# Computed binding of nanobody designs to an AraC family transcriptional regulator

The target was an AraC family transcriptional regulator from Alkalimarinus; the sequence shown may be one domain of it.

Target sequence: MALDLTFVATKIQLVWREKPETVCCSLSQMAAELKMSRRTLQRKLKEENTCYLSLQDSARLDLTICFLAAGKSVEEISDALGFADRRCFTRAFKRWTGNSPRAYIKQL

Starting nanobody, with both chains numbered sequentially: QVQLQESGGGLVQAGGSLRLSCAASGNTSSIFYRGWYRQAPGKEREFVAGIQRDYTFYADSVKGRFTISRDNAKNTVYLQMNSLKPEDTAVYYCAAITSDSFPAYWGQGTQVTVSS

The two are predicted to dock like this:
């Protein structure tokens, strides 16, 4: 699949693909990585009809699915994705998927 | 419903390579996760590799030797297995999770035997 590198959303997703551990970095940290100001990055994302939090949540969901499939615990995943605790993670996961992480794990 | 069919297993000497295929049919547009799992005799099924959207993930024991990839046009996921070891001997299963969440779909498995 050809990537359209004129979009900053695509550039952000490439950073996370190559360095998944950076998925929880702040908008300011990502802007520094892309060599632009926070305001410029935020403006460009708005022009692309998206926002940093939305992109970050989508990437976190994708990484969560991979970690669950690999048998990682809810606590391990919560820590890796930068949530304050398991409750915050579980609430976010249920918001994203409509199901608890435990219901998801039972499939595997 | 989704159906999964593995192929590509066989007998190979240590150090050799095999490529497994997992072809999906049925309601394939609802699939968003596919992975490879394996089970050796007397052991529990273990995760090998998975692909979710553009993210790939590997068990530590196979990292650097195995590569998961996909061909969306053929609804097929591959597992390229290089530098095979006798410890890799197992039945390899393909699994899929769909947007409906229940249940996960599994293939019938393909035997991989690595001789020393």
């Amino acid at each position: 699949m050809a990537l359209d590198l004129t979009f900053v959303a695509t550039k952000i997703q490439l950073v996370w693909r190559e360095k998944p551990e950076t998925v929880c970095c702040s908008l300011s940290q990502m802007a520094a990585e892309l060599k632009m100001s926070r305001r410029t990055l935020q403006r460009k994302l708005k022009e692309e009809n998206t926002c940093y939090l939305s992109l970050q949540d989508s990437a976190r969901l994708d990484l969560t699915i991979c970690f669950l499939a690999a048998g990682k615990s809810v606590e391990e995943i919560s820590d890796a994705l930068g949530f304050a605790d398991r409750r915050c993670f579980t609430r976010a996961f249920k918001r994203w998927t409509g199901n608890s992480p435990r219901a998801y794990i039972k499939q595997l | 419903q989704v159906q999964l069919q593995e192929s590509g297993g066989g007998l190979v000497q240590a150090g050799g390579s095999l490529r497994l295929s997992c072809a999906a049919s049925g309601n394939t547009s609802s699939i968003f996760y596919r992975g490879w799992y394996r089970q050796a005799p007397g052991k529990e099924r273990e995760f090998v590799a998975g692909i979710q959207r553009d993210y790939t993930f590997y068990a530590d024991s196979v990292k650097g030797r195995f590569t998961i990839s996909r061909d969306n046009a053929k609804n097929t996921v591959y597992l390229q297995m290089n530098s095979l070891k006798p410890e890799d001997t197992a039945v390899y299963y393909c699994a899929a999770i769909t947007s409906d969440s229940f249940p996960a779909y599994w293939g019938q498995g393909t035997q991989v035997t690595v001789s020393s």

The structures and the changes in binding reported here are a model's predictions; none was measured.

## 1. Design 1: p.Ile97Tyr

Our calculations indicated that p.Ile97Tyr strongly disfavored complex formation, relative to the starting design as baseline. Ile97, in CDR3, had lain against the target's Tyr104 and Leu108. With Tyr97 the model settled on no reliable pose, so the new contacts are unknown. The larger, more polar side chain may have suited this nonpolar contact poorly. The baseline was retained.

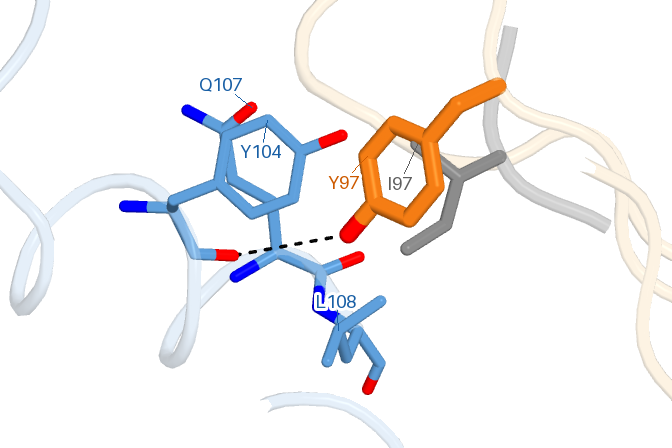
Close-up of p.Ile97Tyr, with the old side chain in gray, the new one in orange and the target's Tyr104, Gln107 and Leu108 in blue. Dashes in these pictures mark polar contacts in a single prediction; the discussion ignores those that don't recur across predictions.

## 2. Design 2: p.Pro103Ala

Carrying p.Pro103Ala, the design was predicted to be impaired in binding relative to the baseline. Pro103, in CDR3, had made only slight contact with the target's Gln107. No dependable pose was obtained for Ala103, and so small a contact does not explain the loss. The starting design remained the baseline.

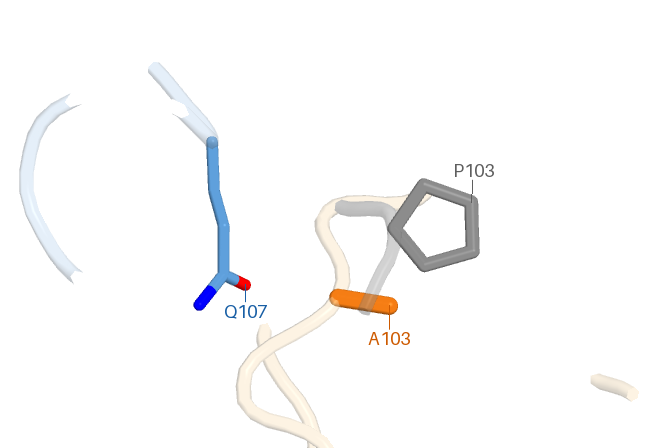
Close-up of p.Pro103Ala, with the variant laid onto the earlier design's pose and the target's Gln107 drawn.

## 3. Design 3: p.Phe102Leu and p.Pro103Asn

From what the model says, p.Phe102Leu with p.Pro103Asn likely diminished binding. Phe102, in CDR3, had rested on the target's Gln107, which the neighboring Pro103 only grazed. The altered loop could not be placed with confidence, so the contacts give no reason for the loss, and the two mutations cannot be separated. The baseline did not change.

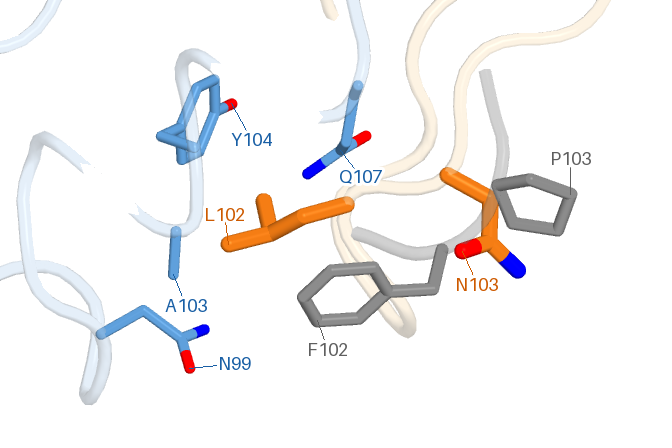
Close-up of p.Phe102Leu and p.Pro103Asn, with the variant laid onto the earlier design's pose and the target's Asn99, Ala103, Tyr104 and Gln107 drawn.

## 4. Design 4: p.Ile97Leu

The affinity conferred by p.Ile97Leu was predicted to exceed that of the baseline. In CDR3, Leu97 kept the contacts of Ile97 with the target's Tyr104 and Leu108 and added one with Gln107. In CDR2, the backbone of Asp54 also gained a hydrogen bond to the target's Arg17. Leucine is as nonpolar as isoleucine but differently branched, which may have let it fit this surface better. This design became the baseline.

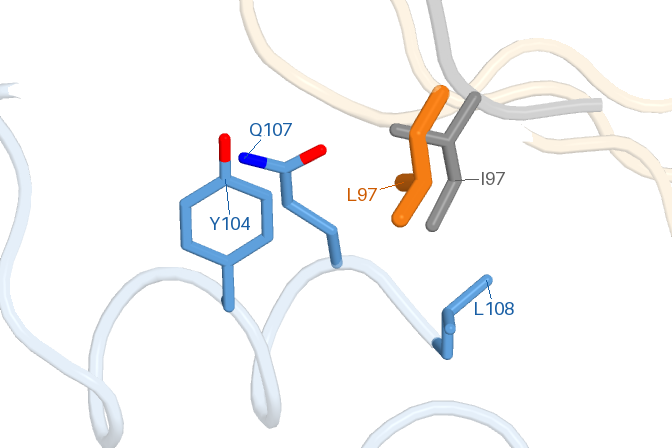
Close-up of p.Ile97Leu, with the target's Tyr104, Gln107 and Leu108 drawn.

## 5. Design 5: p.Asp54Phe and p.Tyr55Met

Binding to the target after p.Asp54Phe and p.Tyr55Met was, tentatively, predicted to improve. Both residues sit in CDR2. Asp54 had touched the target's Arg17; Phe54 reached Leu3 and Gln13 instead, while its backbone kept the hydrogen bond to Arg17. Met55 gave up Tyr55's contact with Trp16, gained one with Gln13, and stayed against Arg17, Ala59, Asp62 and Leu63. The added nonpolar surface may have helped, but the pair was not separated. This design became the baseline.

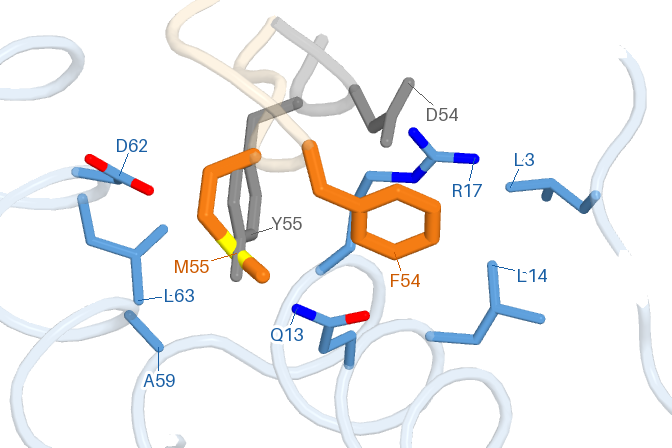
Close-up of p.Asp54Phe and p.Tyr55Met, with the target's Leu3, Gln13, Leu14, Arg17, Ala59, Asp62 and Leu63 drawn.

## 6. Design 6: p.Tyr33Trp

Our calculations indicated that p.Tyr33Trp was about neutral toward complex formation. In CDR1, Trp33 covered the same target residues as Tyr33 had: Ile65, Cys66 and Ala69. Both side chains are large and aromatic, which probably explains why one could stand in for the other. The baseline kept Tyr33.

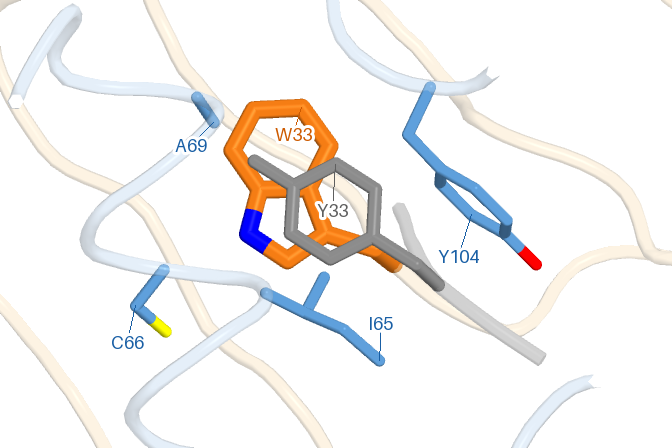
Close-up of p.Tyr33Trp, with the target's Ile65, Cys66, Ala69 and Tyr104 drawn.

## 7. Design 7: p.Thr98Ser

Carrying p.Thr98Ser, the design was predicted to be improved in binding relative to the baseline. Thr98, in CDR3, had made only a glancing contact with the target's Thr97. In the new model, the backbone of Ser98 formed a hydrogen bond to the target's Tyr104. Serine is smaller than threonine, which may have let the loop come closer. This design became the baseline.

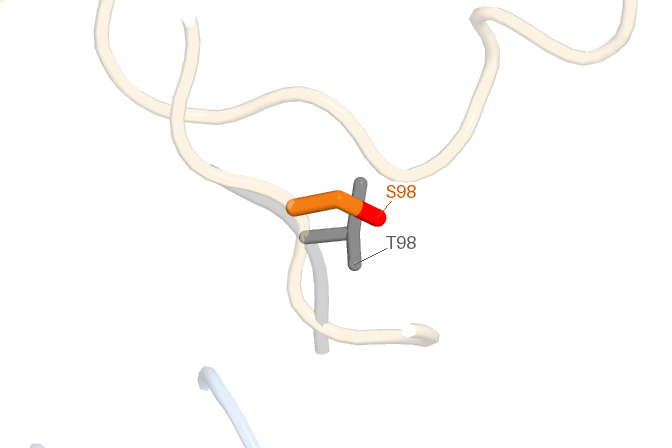
Close-up of p.Thr98Ser, where no target residue is close enough to be drawn.

## 8. Design 8: p.Gln52Arg, p.Phe54Glu and p.Met55Trp

From what the model says, p.Gln52Arg, p.Phe54Glu and p.Met55Trp together likely diminished binding. All three lie in CDR2. Arg52 replaced Gln52's hydrogen bond to the target's Asp62 with a salt bridge, and Trp55 gained a hydrogen bond to Asp62 but lost contact with Gln13. Glu54 kept only Arg17, losing Leu3, Gln13 and Leu14, and put a negative charge near Asp62. That repulsion may have contributed, though no mutation was isolated. The baseline was unchanged.

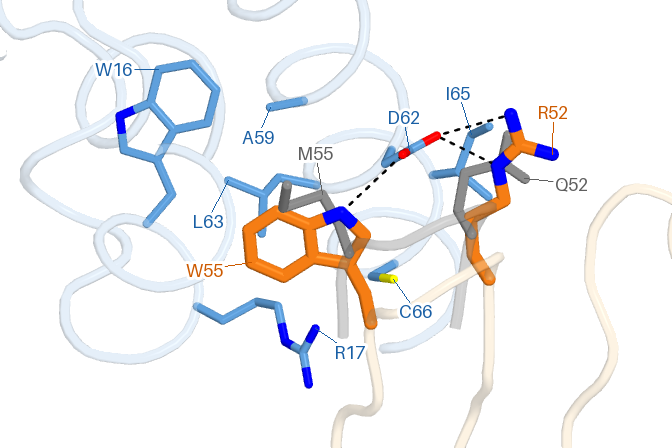
Close-up of p.Gln52Arg and p.Met55Trp, with the target's Trp16, Arg17, Ala59, Asp62, Leu63, Ile65 and Cys66 drawn.

## 9. Design 9: p.Phe57Leu, p.Ser98Asp and p.Ala104Lys

The affinity conferred by p.Phe57Leu, p.Ser98Asp and p.Ala104Lys was predicted to exceed that of the baseline. In CDR2, Leu57 kept Phe57's contact with the target's Phe67, gained Cys66, and left Ala70 and Lys72. In CDR3, Asp98 and Lys104 lost the backbone hydrogen bonds that Ser98 and Ala104 had made to the target's Tyr104 and Gln107, while Lys104 settled against Leu108. With contacts both won and lost, the gain is not clearly explained, nor can it be assigned to one mutation. This design became the baseline.

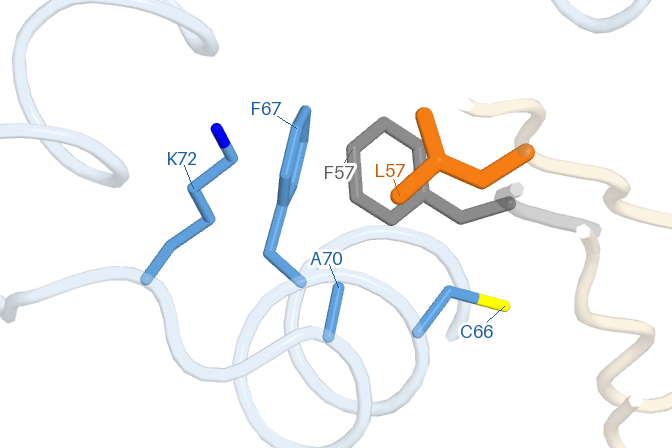
Close-up of p.Phe57Leu, with the target's Cys66, Phe67, Ala70 and Lys72 drawn.

## 10. Design 10: p.Arg53His, p.Met55Trp and p.Phe102Asp

Binding to the target after p.Arg53His, p.Met55Trp and p.Phe102Asp was, tentatively, predicted to be greatly reduced. In CDR2, Arg53 had formed a salt bridge with the target's Asp62 and a hydrogen bond to Ser58, and Met55 had covered Gln13, Trp16, Ala59, Asp62 and Leu63. In CDR3, Phe102 had lain against Tyr104 and Gln107. No trustworthy pose showed what replaced these contacts. Losing arginine's full positive charge beside Asp62 may have hurt, but the mutations came together. The baseline stood.

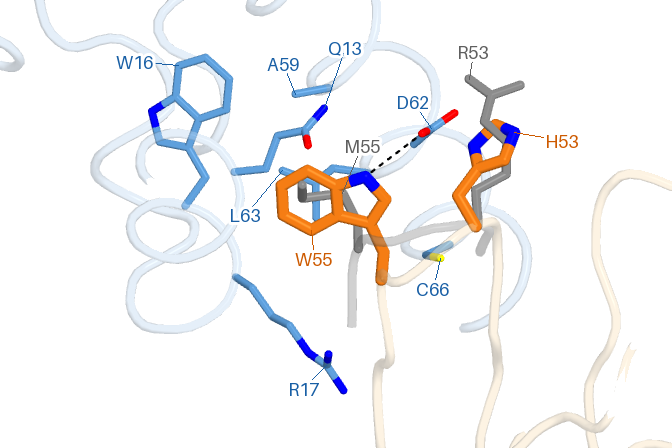
Close-up of p.Arg53His and p.Met55Trp, with the target's Gln13, Trp16, Arg17, Ala59, Asp62, Leu63 and Cys66 drawn.

## 11. Design 11: p.Phe32Ile

Our calculations indicated that p.Phe32Ile was about neutral toward complex formation. Phe32, in CDR1, held no lasting contact with the target in the baseline, and Ile32 only brushed Ile65 and Tyr104. A side chain with so small a part in the interface probably had little to lose. The baseline kept Phe32.

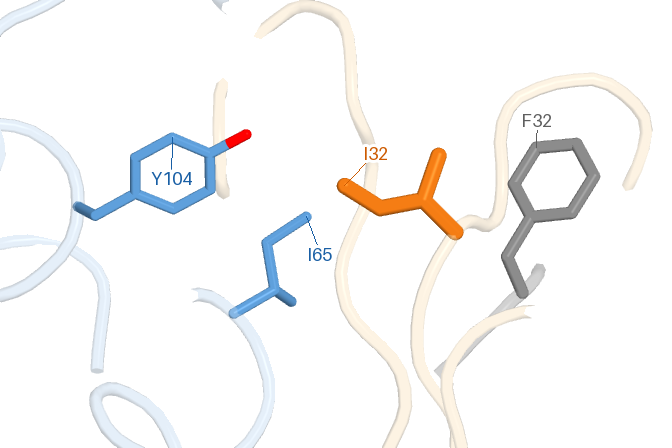
Close-up of p.Phe32Ile, with the target's Ile65 and Tyr104 drawn.

## 12. Design 12: p.Met55Asp

Carrying p.Met55Asp, the design was predicted to be severely impaired in binding relative to the baseline. In CDR2, Met55 had covered the target's Gln13, Trp16, Ala59, Asp62 and Leu63. Asp55 could not be placed reliably. A negative charge introduced close to the target's own Asp62 would be expected to repel it, which may account for the loss. The baseline was retained.

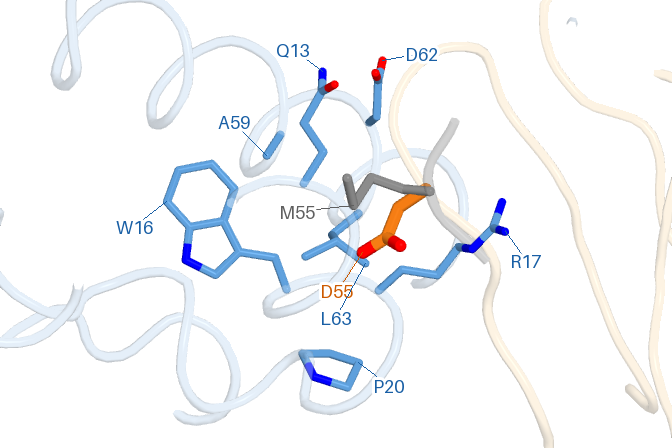
Close-up of p.Met55Asp, with the variant laid onto the earlier design's pose and the target's Gln13, Trp16, Arg17, Pro20, Ala59, Asp62 and Leu63 drawn.

## 13. Design 13: p.Tyr33Thr, p.Arg53His and p.Pro103Thr

From what the model says, p.Tyr33Thr, p.Arg53His and p.Pro103Thr together likely diminished binding by a wide margin. In CDR1, Thr33 kept Tyr33's contact with the target's Ile65 but lost Cys66 and Ala69. In CDR2, His53 made a hydrogen bond to Asp62 but lost the salt bridge there and the hydrogen bond to Ser58. Thr103, in CDR3, grazed Gln107 much as Pro103 had. The lost aromatic surface and charge pairing may both have mattered; their shares are unknown. The baseline was unchanged.

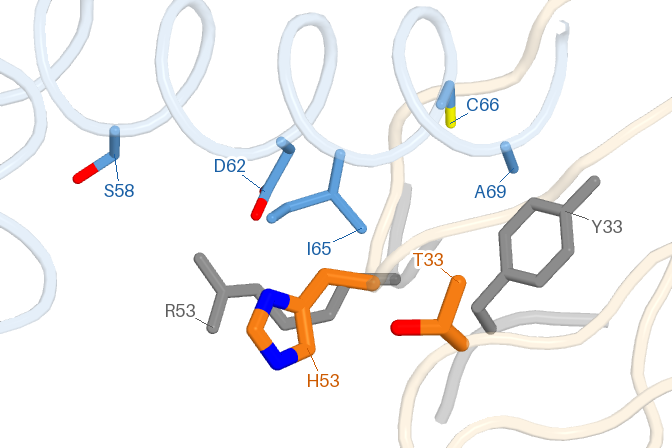
Close-up of p.Tyr33Thr and p.Arg53His, with the target's Ser58, Asp62, Ile65, Cys66 and Ala69 drawn.

## 14. Design 14: p.Phe32Ile and p.Phe102Thr

The affinity conferred by p.Phe32Ile with p.Phe102Thr was predicted to be about equal to that of the baseline. Ile32, in CDR1, again only brushed the target's Ile65 and Tyr104. In CDR3, Thr102 lost Phe102's contact with Tyr104 and kept a faint one with Gln107. The lost contact apparently counted for little in the model. Neither mutation was carried forward.

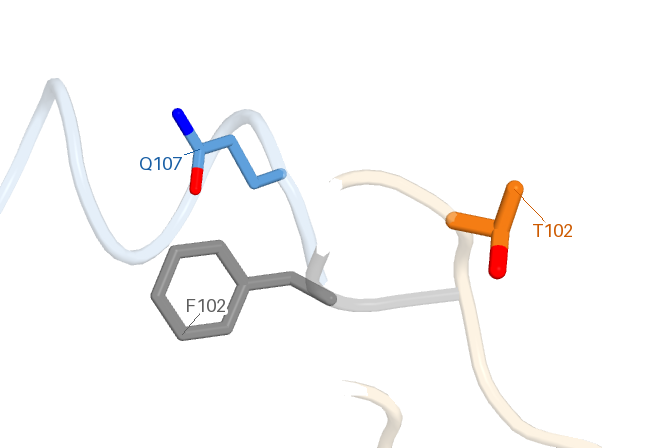
Close-up of p.Phe102Thr, with the old binder laid onto the new pose and the target's Gln107 drawn.

## 15. Design 15: p.Phe102Thr

Binding to the target after p.Phe102Thr alone was, tentatively, predicted to be about unchanged. Thr102 again lost Tyr104 and only skimmed Gln107, while the binder's Phe32 gained contact with the target's Ile65. That gain may have offset part of the loss. The baseline kept Phe102.

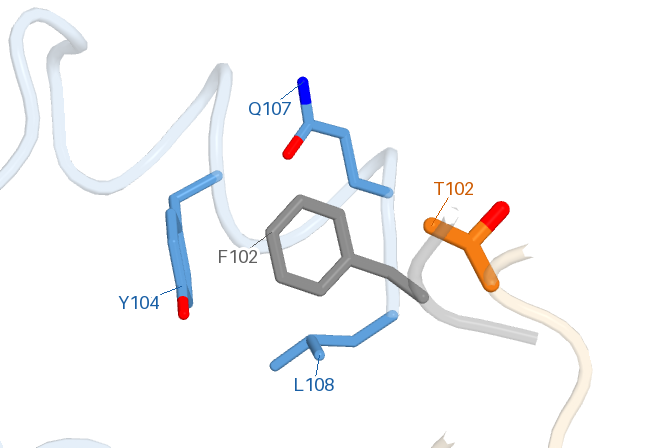
Close-up of p.Phe102Thr, with the target's Tyr104, Gln107 and Leu108 drawn.

## 16. Design 16: p.Met55Tyr

Our calculations indicated that p.Met55Tyr disfavored complex formation. This restored the starting design's CDR2 residue. Tyr55 kept every target contact of Met55 and added Arg17, although the binder's Thr56 lost its own contact with Arg17. The contacts therefore do not explain the loss. The baseline kept Met55.

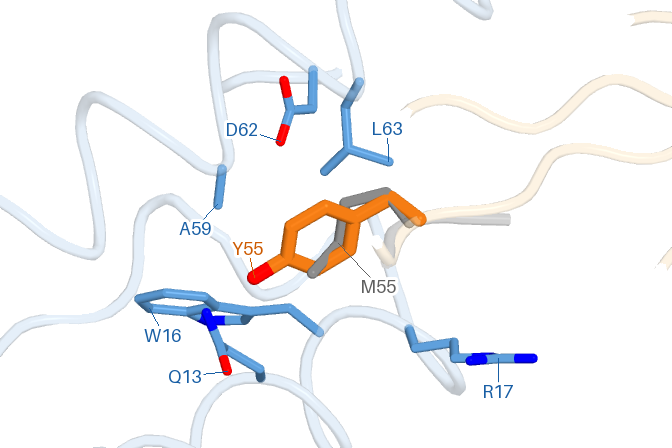
Close-up of p.Met55Tyr, with the target's Gln13, Trp16, Arg17, Ala59, Asp62 and Leu63 drawn.

## 17. Design 17: p.Met55Ile

Carrying p.Met55Ile, the design was predicted to be impaired in binding relative to the baseline. Ile55 still met the target's Ala59, Asp62 and Leu63 but no longer reached Gln13 or Trp16. Its shorter side chain may be part of the reason, though Tyr55 had kept those contacts and also fared worse. The baseline was retained.

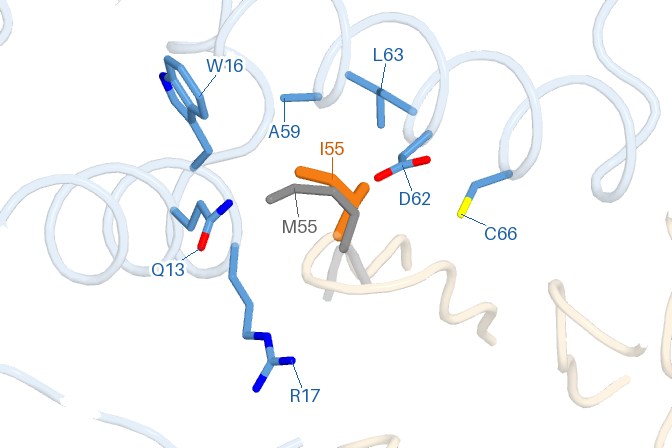
Close-up of p.Met55Ile, with the target's Gln13, Trp16, Arg17, Ala59, Asp62, Leu63 and Cys66 drawn.

## 18. Design 18: p.Met55Glu

From what the model says, p.Met55Glu likely diminished binding by a wide margin. No firm pose emerged for Glu55, so its contacts cannot be described. As with aspartate, a negative charge replaced a neutral side chain beside the target's Asp62, and repulsion is a plausible cause. The baseline did not change.

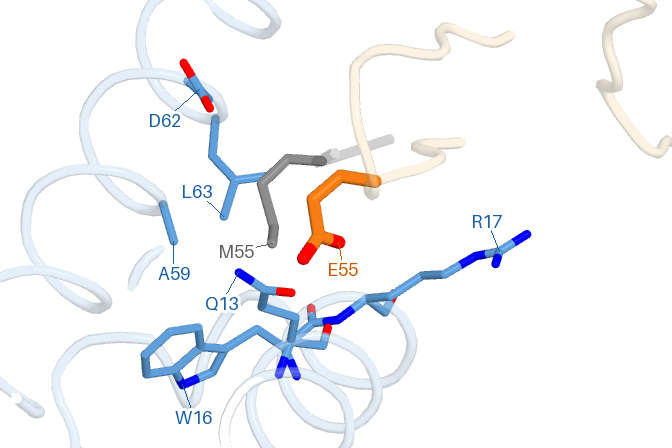
Close-up of p.Met55Glu, with the target's Gln13, Trp16, Arg17, Ala59, Asp62 and Leu63 drawn.

## 19. Design 19: p.Arg53Tyr, p.Phe102Met and p.Pro103Phe

The affinity conferred by p.Arg53Tyr, p.Phe102Met and p.Pro103Phe was predicted to trail that of the baseline. Tyr53 still lay against the target's Asp62 but lost Arg53's salt bridge to it and the hydrogen bond to Ser58. In CDR3, Met102 kept Phe102's contacts with Tyr104 and Gln107, and Phe103 touched Gln107 as lightly as Pro103 had. The lost charge pairing is the clearest change, though its effect was not isolated. The baseline stood.

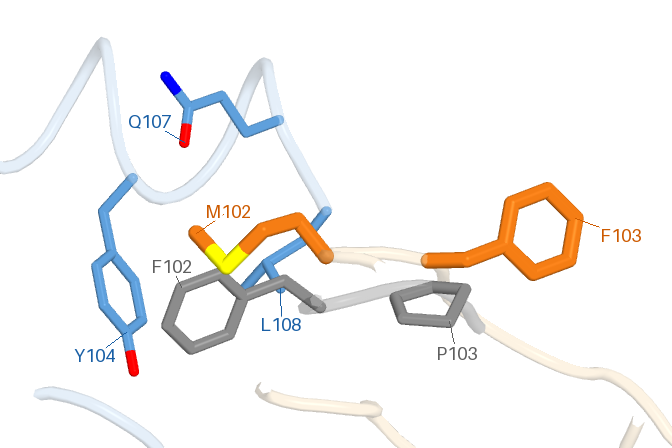
Close-up of p.Phe102Met and p.Pro103Phe, with the target's Tyr104, Gln107 and Leu108 drawn.

## Best design and what the target wants

Design 9 was the overall best, predicted to bind far better than the starting design through a confidently modelled interface.

Final sequence: QVQLQESGGGLVQAGGSLRLSCAASGNTSSIFYRGWYRQAPGKEREFVAGIQRFMTLYADSVKGRFTISRDNAKNTVYLQMNSLKPEDTAVYYCAALDSDSFPKYWGQGTQVTVSS

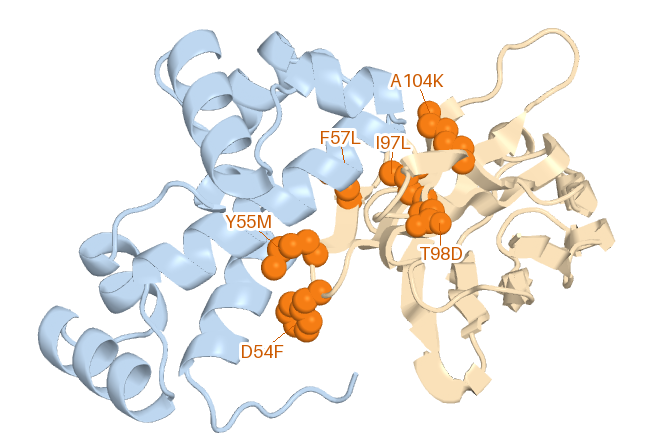
The whole final complex, with the target in pale blue, the binder in pale orange and the side chains that differ from the start as orange spheres.

The predictions favor a binder whose CDR2 combines nonpolar surface with a positive charge. Position 55 is the best tested: methionine outdid tyrosine and isoleucine, and acidic residues there, close to the target's Asp62, were far worse. Tryptophan appeared only in losing combinations. Phe54 reaches the target's Leu3, Gln13 and Leu14, but it arrived together with Met55, so its own share is unknown. Arg53 pairs with Asp62, and every design that replaced it fared worse, always alongside other mutations. Gln52 also bonds to Asp62.

At position 33, a large aromatic side chain suits the target's Ile65, Cys66 and Ala69; tyrosine and tryptophan were about equal. At position 97, beside the target's Leu108, leucine was favored over isoleucine, and tyrosine was far worse. Leu57 and Lys104 belong to the best design, but their separate effects, like that of Asp98, are unresolved.

Positions 32 and 102 look more tolerant, since Ile32 and Thr102 changed little. Pro103 is better left alone: alanine weakened predicted binding in the starting design, and the other replacements appeared only in losing combinations. Above all, the predictions advise against adding negative charge near Asp62.